Target, the head-tail adaptor protein: MWSDVLYLLEEIESLDELNRPHYSYKETKVYANKISVKRSEFYQAQAAGFKPEKSFEIRTIEFDEDKHTKVKYKDVTYKILRSYEVNSEITEIVLTGLNNNHEQQ

Starting binder, a nanobody (numbered sequentially, as is the target): QVQLVESGGGLVQPGGSLRLSCAASGFTSSSRAMGWFRQDPGKEREFVAALNQLFGLIAYADSVKGRFTISRDNAKNTLYLQMNNPKPEDTAVYYCARIRLGIFLGQPEEYRYWGQGTQVTVSS

Backbone model:
Amino acid sequence: MWSDVLYLLEEIESLDELNRPHYSYKETKVYANKISVKRSEFYQAQAAGFKPEKSFEIRTIEFDEDKHTKVKYKDVTYKILRSYEVNSEITEIVLTGLNNNHEQQ
Amino acid sequence: QVQLVESGGGLVQPGGSLRLSCAASGFTSSSRAMGWFRQDPGKEREFVAALNQLFGLIAYADSVKGRFTISRDNAKNTLYLQMNNPKPEDTAVYYCARIRLGIFLGQPEEYRYWGQGTQVTVSS
């Protein structure tokens, strides 16, 4: 129980002297419970072309859906596919691996 | 305070063009999905286009494919909808929206943040 460690990654934007954006990540260590990916979430993500690989419970107060886009777990970085606030204390997150898809501008 | 503000609406003739803008502020990440929806009075809100840069996803409603183009300027945190060859059926209030849950771009219930809308009128 609460025996896994995750690092929540928040993308930090800064601007240089020419107002060009530069990005880095702020890491926040959190404790988590590893859980199974739910069947319905697995099916929905597969339909969109993504494979959910891992799912965790984390404390709701530690998670900000507007800030945290990625997670590092055992030195592997994952994208946060979805989050679901179960209640005021517990939030579930569903993770997929990084892939070679390019960001669209 | 998080905010989405649409602009660029107005009157356009069929076959012309119009560009909508959505300025986003109060968000710390540019990687989340944003999109455009539209609504006529008395009708359901309809998906138009969306993109999610984190997952490399772009989606369009079938009714606008090949005519509308969605894009984003990350430096300005601004989403655009380029409307080429608009038709009278494209007349609506256009809303900018930002997704809460990641990858389900066409479903309005997945979007947490909404702008106040901008009117587009395509004359006949």

All the structures and effects described here were computed, and none was verified by measurement.

## Candidate 1: Leu54→Arg

Leu54→Arg in the binder's CDR2 produced looser predicted binding than the starting design. Leu54 had rested against the target's Lys79 and hydrogen-bonded to it through its own backbone. With arginine, the model found no reliable binding arrangement. A positive charge beside a lysine may have been unfavorable, and the starting design remained the lead.

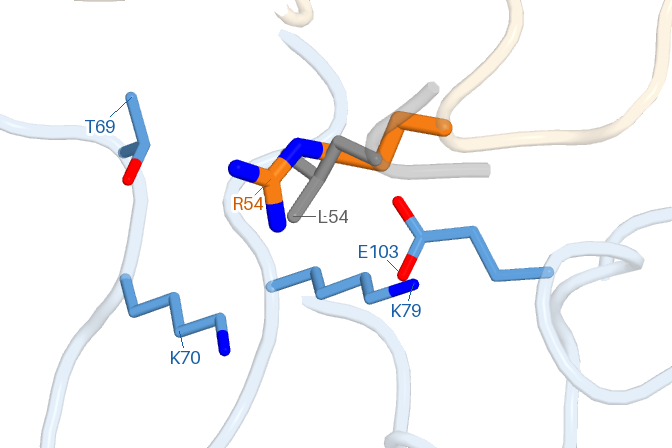
Binder mutation Leu54→Arg near target Thr69, Lys70 and Lys79, with the old side chain in gray, the new one in orange and target residues in blue. Only one of the repeated predictions is pictured each time, with dashes for its possible hydrogen bonds; the discussion ignores those that don't recur across predictions.

## Candidate 2: Gln53→Gly

After Gln53→Gly, also in CDR2, the binder showed a predicted loss in affinity relative to the current lead. Gln53 had no consistent contact with the target, and the glycine variant could not be placed with confidence. Glycine allows a backbone more freedom, so it may have loosened the loop. The mutation was dropped.

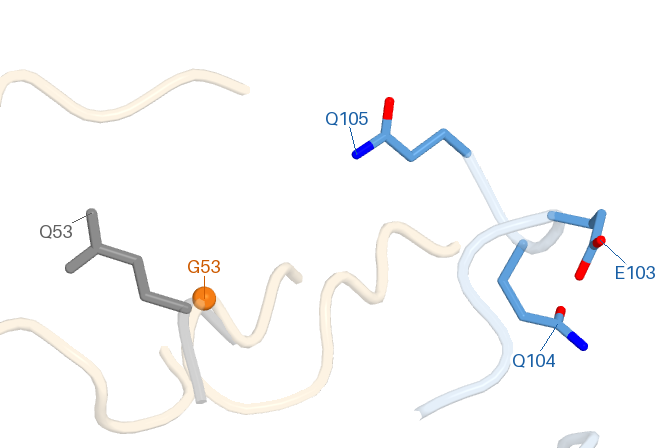
Binder mutation Gln53→Gly near target Glu103, Gln104 and Gln105.

## Candidate 3: Ser30→Arg and Leu101→Ile

When Ser30→Arg in CDR1 and Leu101→Ile in CDR3 were applied together, binding was predicted to strengthen, and this candidate became the current lead. Ser30 had only grazed the target's Glu11 and Tyr23. The longer, positively charged arginine lay against both and formed a salt bridge with Glu11, while the binder's Thr28 also came to rest on them.

Leu101 had leaned on the target's Arg82. Isoleucine, which branches closer to the backbone, kept that contact and added Phe63, Glu65 and Ile80. Either mutation could have supplied the gain.

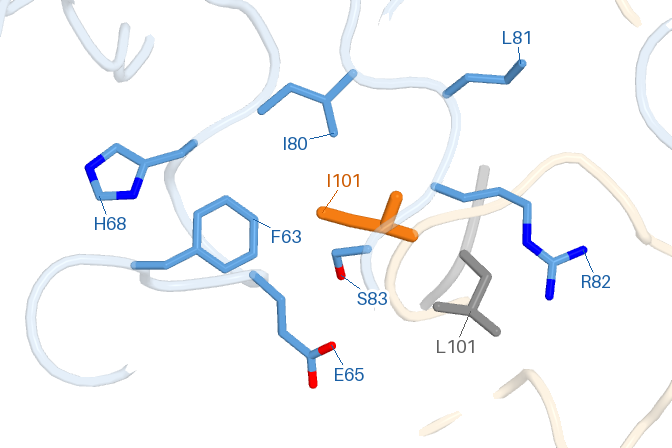
Binder mutation Leu101→Ile among target Phe63, Glu65, Ile80 and Arg82.

## Candidate 4: Met34→Leu

The Met34→Leu variant was a stronger predicted binder than the current lead, and replaced it. Neither side chain at this CDR1 position touched the target steadily, and the binder's Thr28 lost its packing on target Glu11 and Tyr23, so the contacts did not explain the gain. This position usually points into a nanobody's core, where leucine may have supported the loop differently.

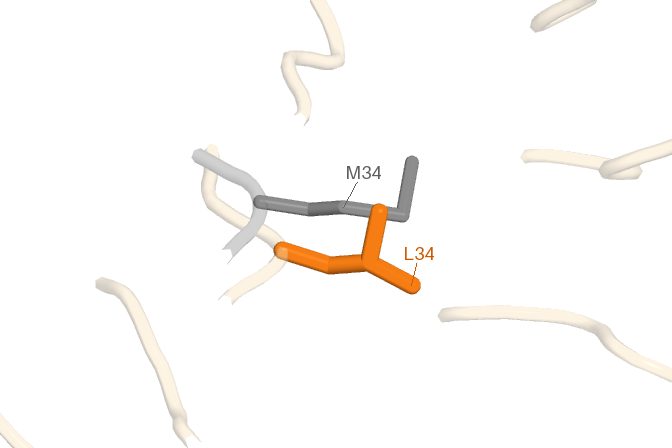
Binder mutation Met34→Leu, with no target residue close enough to be drawn.

## Candidate 5: Asn52→Ser

Incorporating Asn52→Ser in CDR2 boosted predicted affinity, and the mutation was carried forward. Neither residue engaged the target consistently, but contacts appeared elsewhere. The binder's Arg30 hydrogen-bonded to target Tyr23, its Leu54 settled against target Thr69, and its Arg100 hydrogen-bonded to the backbone of target Ser83. The smaller serine may have let the loops seat more closely.

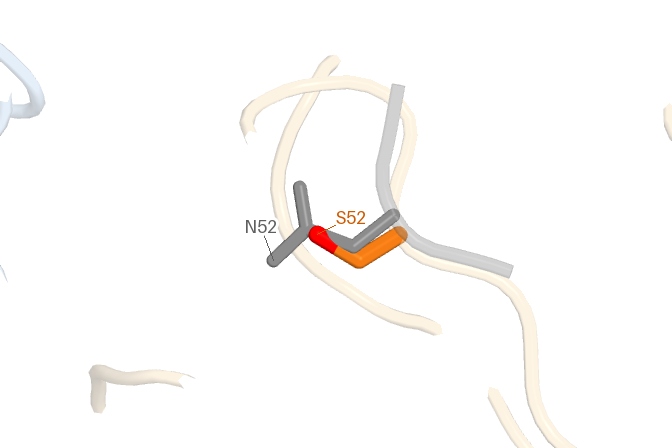
Binder mutation Asn52→Ser, with no target residue near enough to appear.

## Candidate 6: Leu57→Val and Arg112→Asn

Leu57→Val in CDR2 with Arg112→Asn in CDR3 produced looser modelled binding than the current lead, and neither was kept. Valine still packed on the target's Phe50, as leucine had. Arg112, however, had formed salt bridges with target Glu65 and Asp66, which the shorter, neutral asparagine hardly reached. A new hydrogen bond from binder Ser31 to target Glu11 did not compensate. Losing the charge pairing was the likelier cause, although the mutations were not separated.

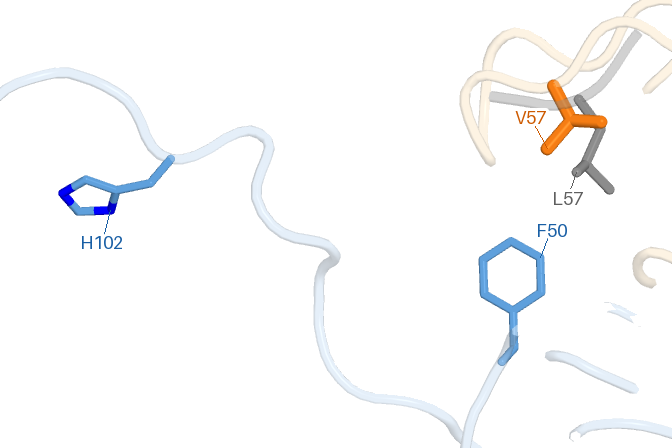
Binder mutation Leu57→Val beside target Phe50 and His102.

## Candidate 7: Leu57→Phe

After Leu57→Phe alone, the binder showed a computed loss in affinity, so leucine stayed. The aromatic ring kept the contact with the target's Phe50 and extended to His102. Meanwhile, the binder's Arg100 lost its hydrogen bonds to target Ser83. Accommodating the larger ring may have shifted the binder, trading polar contacts in CDR3 for extra packing in CDR2.

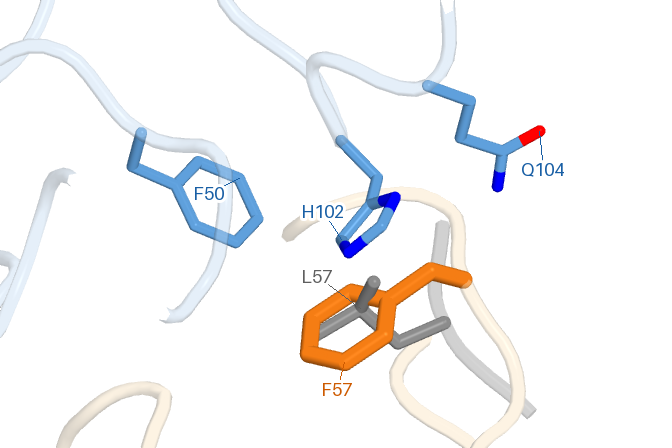
Binder mutation Leu57→Phe near target Phe50, His102 and Gln104.

## Candidate 8: Phe104→Leu

When Phe104→Leu was applied in CDR3, the hold on the target was predicted to strengthen, making this the current lead. Phenylalanine had packed on the target's Gln44, whereas leucine only brushed Arg82. The binder's Arg30 also lost its hydrogen bond to target Tyr23. These contacts did not account for the improvement, though they suggested that an aromatic ring was unnecessary here.

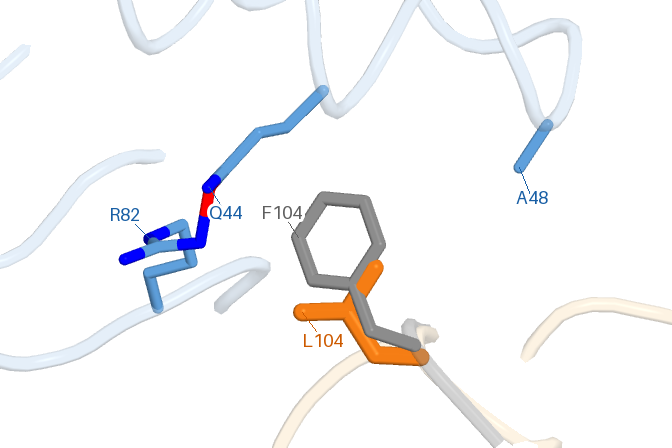
Binder mutation Phe104→Leu near target Gln44, Ala48 and Arg82.

## Candidate 9: Thr28→Ile

The Thr28→Ile variant in CDR1 was a weaker predicted binder than the current lead and was set aside. Neither residue made a lasting target contact. The binder's Phe27 gained packing on target Glu11 and Tyr23, and its Arg30 on Glu11, but its Ile103 lost touch with Ala45 in a target helix. Isoleucine removed a hydroxyl and added hydrophobic surface without finding a partner, which may have contributed.

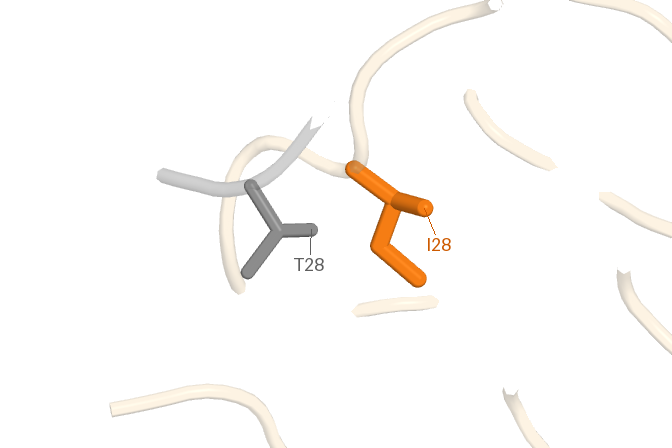
Binder mutation Thr28→Ile, with no target residue within drawing range.

## Candidate 10: Leu54→Arg and Leu57→Val

Incorporating Leu54→Arg and Leu57→Val sharply reduced predicted affinity, and the lead was unchanged. Leu54 had packed on the target's Thr69, Lys70 and Lys79. Arginine stayed on Thr69 and hydrogen-bonded to the backbone of Thr69 and Ile80, but left both lysines and gave up the backbone bond to Lys79. Valine came away from target Phe50 and only grazed His102, and CDR1 contacts also rearranged. Both charge repulsion and lost hydrophobic packing could have played a part.

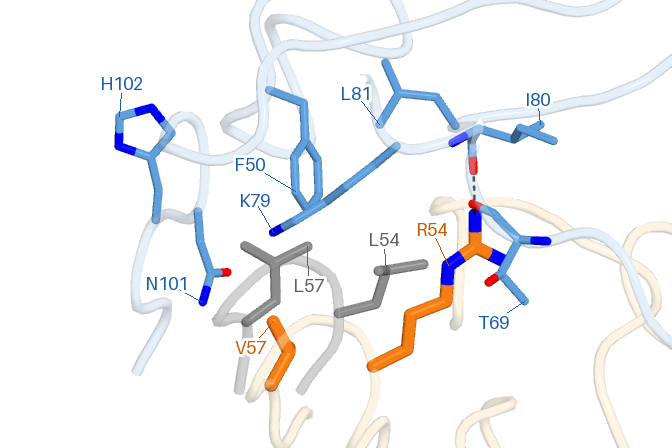
Binder mutations Leu54→Arg and Leu57→Val near target Phe50, Thr69, Lys79, Ile80 and His102.

## Candidate 11: Gly102→Ser

Gly102→Ser in the binder's CDR3 produced looser predicted binding than the current lead, so glycine was retained. Glycine had lightly touched the target's Leu81, while serine pressed against Arg82. Elsewhere, binder Leu54 lost its packing on target Lys79, and the backbone hydrogen bond of binder Arg30 moved from target Glu11 to Glu13. Even a small side chain here may have nudged the binder out of position.

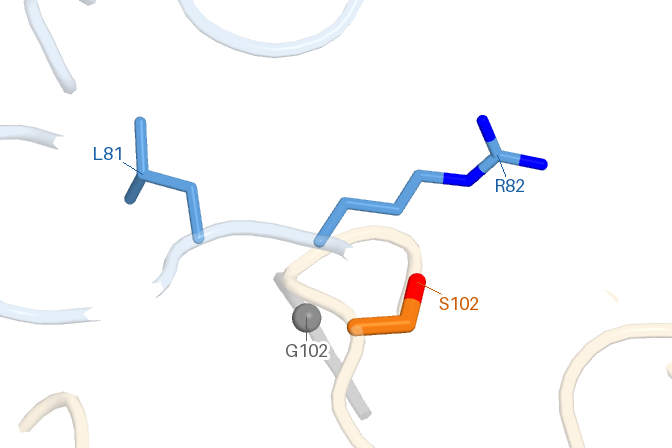
Binder mutation Gly102→Ser beside target Leu81 and Arg82.

## Candidate 12: Arg30→Asn and Arg100→His

After Arg30→Asn in CDR1 and Arg100→His in CDR3, the binder showed a modelled loss in affinity, and both were discarded. Asn30 kept the backbone hydrogen bond to the target's Glu11 and added a bond to Glu13. His100 still lay against target Glu65, but a hydrogen bond replaced the salt bridge.

Binder Ser29 and Gln53 gained hydrogen bonds, while binder Ile103 and Tyr113 lost packing on target Ala45 and Asp66, respectively. Removing positive charge near acidic residues plausibly hurt, but neither mutation could be singled out.

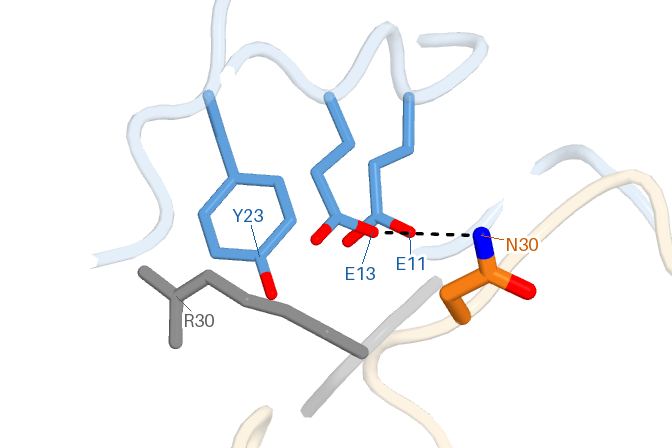
Binder mutation Arg30→Asn near target Glu11, Glu13 and Tyr23.

## Candidate 13: Leu54→Arg

When Leu54→Arg was applied alone to the current lead, binding was predicted to weaken greatly, and it was rejected. Leucine had packed on the target's Thr69, Lys70 and Lys79, whereas the arginine variant again yielded no dependable arrangement. Arginine was therefore enough for a large loss without any change at binder position 57, consistent with repulsion by the target's lysines.

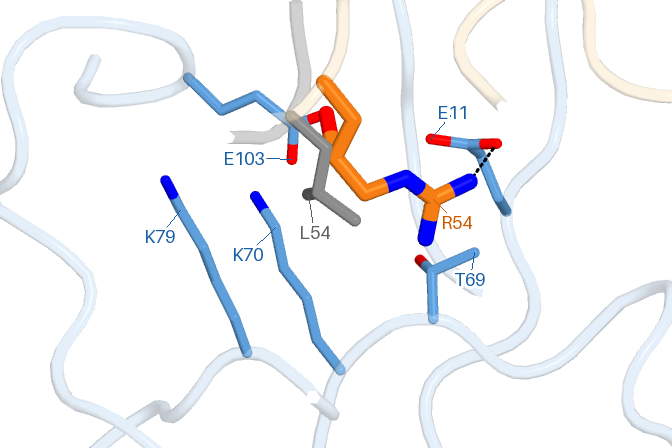
Binder mutation Leu54→Arg near target Thr69, Lys70 and Lys79.

## Candidate 14: Ser31→His and Leu54→Glu

The variant with Ser31→His in CDR1 and Leu54→Glu in CDR2 was a stronger predicted binder and became the current lead. Histidine, like serine, only skimmed the target's Glu11. Glu54 gave up leucine's packing, but its backbone kept the hydrogen bond to target Lys79 and added one to His102. A negative charge may have suited the nearby lysines, although no salt bridge appeared.

In CDR1, Ser29 traded its hydrogen bond to target Glu11 for one to the backbone of target Asp66, and Arg30 exchanged its backbone bond to Glu11 for packing. This candidate alone could not apportion the credit.

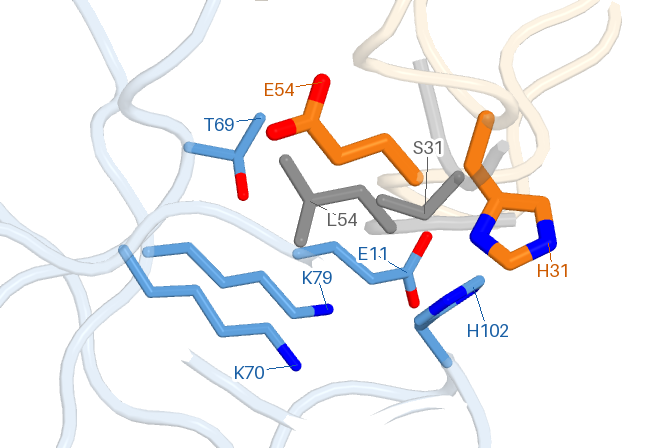
Binder mutations Leu54→Glu and Ser31→His near target Glu11, Thr69, Lys70, Lys79 and His102.

## Candidate 15: Gln53→Glu

Incorporating Gln53→Glu left predicted affinity about the same, and glutamine was kept. It had made only glancing contact with the target's His102, and glutamate made no steady contact at all. Together with the earlier glycine result, this suggested that having a side chain here mattered more than its charge.

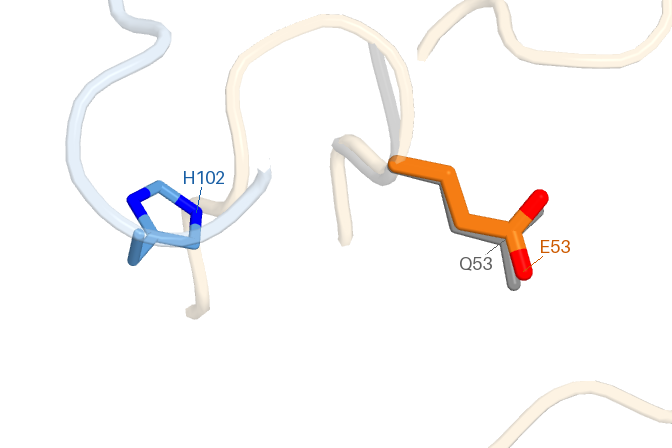
Binder mutation Gln53→Glu near target His102.

## Candidate 16: Arg32→Pro

Arg32→Pro in the binder's CDR1 produced much looser computed binding than the current lead and was not adopted. Arginine had hydrogen-bonded to the backbone of the target's Glu65 and His68. Proline, which cannot donate a hydrogen bond and restricts the loop's shape, lost steady contact altogether.

Binder Ser29 and Arg100 also lost hydrogen bonds, to target Asp66 and Ser83 respectively. New salt bridges from binder Arg98 to target Asp66 and from binder Glu110 to target Arg82 did not make up for this, suggesting that Arg32 was an anchor.

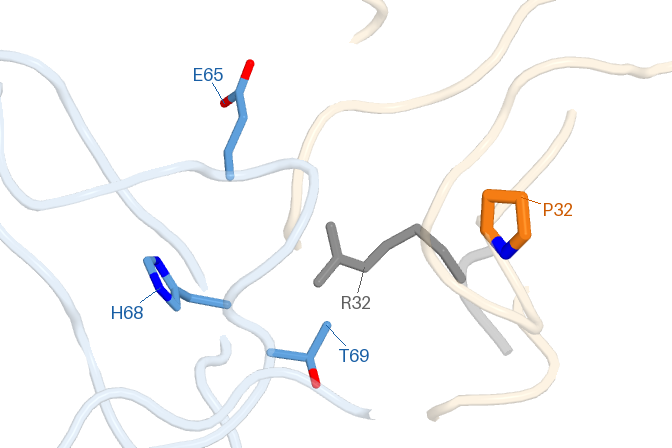
Binder mutation Arg32→Pro near target Glu65, His68 and Thr69.

## Candidate 17: Glu54→Leu

After the reversion Glu54→Leu, the binder showed a predicted loss in affinity, so glutamate stayed. Leucine packed on the target's Lys70 and Lys79 again, but the backbone bond to His102 disappeared. Binder Ser29 also released target Asp66, although binder His31 engaged target Glu11 and binder Arg98 paired with Asp66.

Because His31 was retained, this comparison isolated a benefit from glutamate. The overall order, glutamate above leucine above arginine, fitted a preference for negative charge beside the lysines.

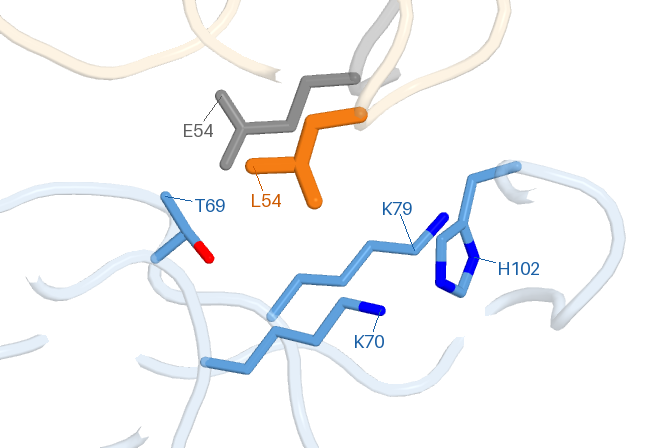
Binder mutation Glu54→Leu near target Thr69, Lys70, Lys79 and His102.

## Candidate 18: Thr28→His

When Thr28→His was applied, predicted binding persisted essentially unchanged, and the lead kept threonine. In this lead, Thr28 hydrogen-bonded to the backbone of the target's Asp66. Histidine instead rested on Asp66 and Lys67, while binder Arg30 lost its packing on target Glu11. The exchanges apparently balanced. Given the earlier isoleucine result, this position may have preferred polar side chains.

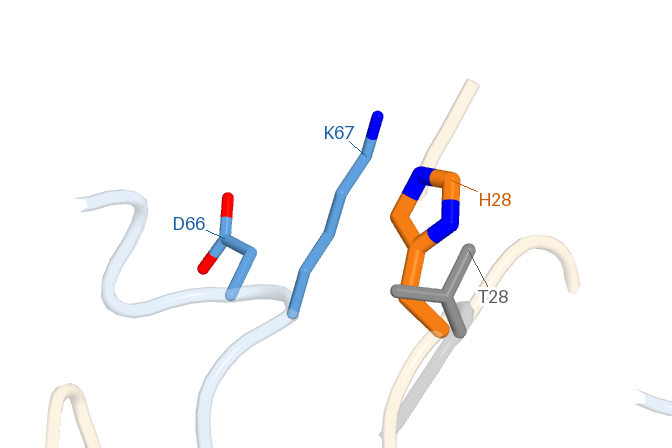
Binder mutation Thr28→His beside target Asp66 and Lys67.

## Candidate 19: Arg30→Ser and Glu54→Leu

The variant with Arg30→Ser and Glu54→Leu was a far weaker predicted binder than the current lead, and was dropped. Serine hydrogen-bonded to the target's Glu13 and Tyr23, but lacked arginine's packing and its salt bridge with Glu11. Leu54 rested on target Thr69 and kept the backbone bond to Lys79, while losing the one to His102. The decline exceeded that from Glu54→Leu alone, implying that Arg30 made its own contribution.

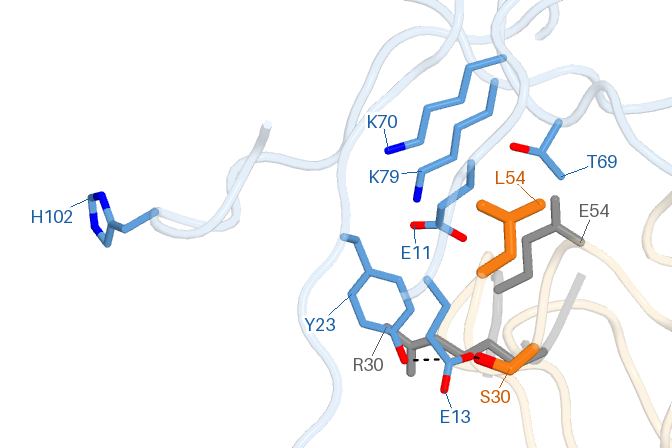
Binder mutations Arg30→Ser and Glu54→Leu near target Glu11, Glu13, Tyr23, Thr69, Lys79 and His102.

## The resulting design

Candidate 14 was the best overall, with a confidently modelled interface and much stronger predicted binding than the starting design. It carried Ser30→Arg, Ser31→His, Met34→Leu, Asn52→Ser, Leu54→Glu, Leu101→Ile and Phe104→Leu.

Final sequence: QVQLVESGGGLVQPGGSLRLSCAASGFTSRHRALGWFRQDPGKEREFVAALSQEFGLIAYADSVKGRFTISRDNAKNTLYLQMNNPKPEDTAVYYCARIRIGILLGQPEEYRYWGQGTQVTVSS

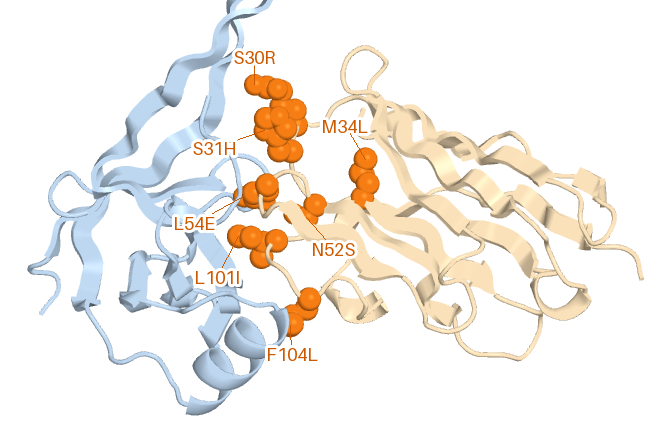
The whole final complex, with the target in pale blue, the binder in pale orange and the side chains that differ from the start as orange spheres.

## What the predictions favored

The predictions favored long, positive side chains facing the target's acidic residues: binder Arg30 at Glu11 and Tyr23, and binder Arg100 and Arg112 at Glu65. Binder Arg32 bonded to the backbone of target Glu65 and His68, while polar Thr28, Ser29 and Tyr113 engaged target Asp66. Near the target's Lys70 and Lys79, the preferred charge was reversed, with glutamate doing best at binder position 54.

Hydrophobic side chains carried the rest of the interface. Binder Phe55, Leu57 and Ile103 covered target Phe50, with Phe55 and Ile103 also meeting Leu81. Binder Ile101 lay along the target strand from Ile80 to Ser83, and Leu104 rested on target Gln44. Binder Leu34 and Ser52 were favored without steady contacts of their own.

In the binder, the predictions argued most strongly against arginine at 54 and proline at 32. They also disfavored glycine at 53, serine at 102, isoleucine at 28, phenylalanine at 57 and combinations that removed the interface arginines.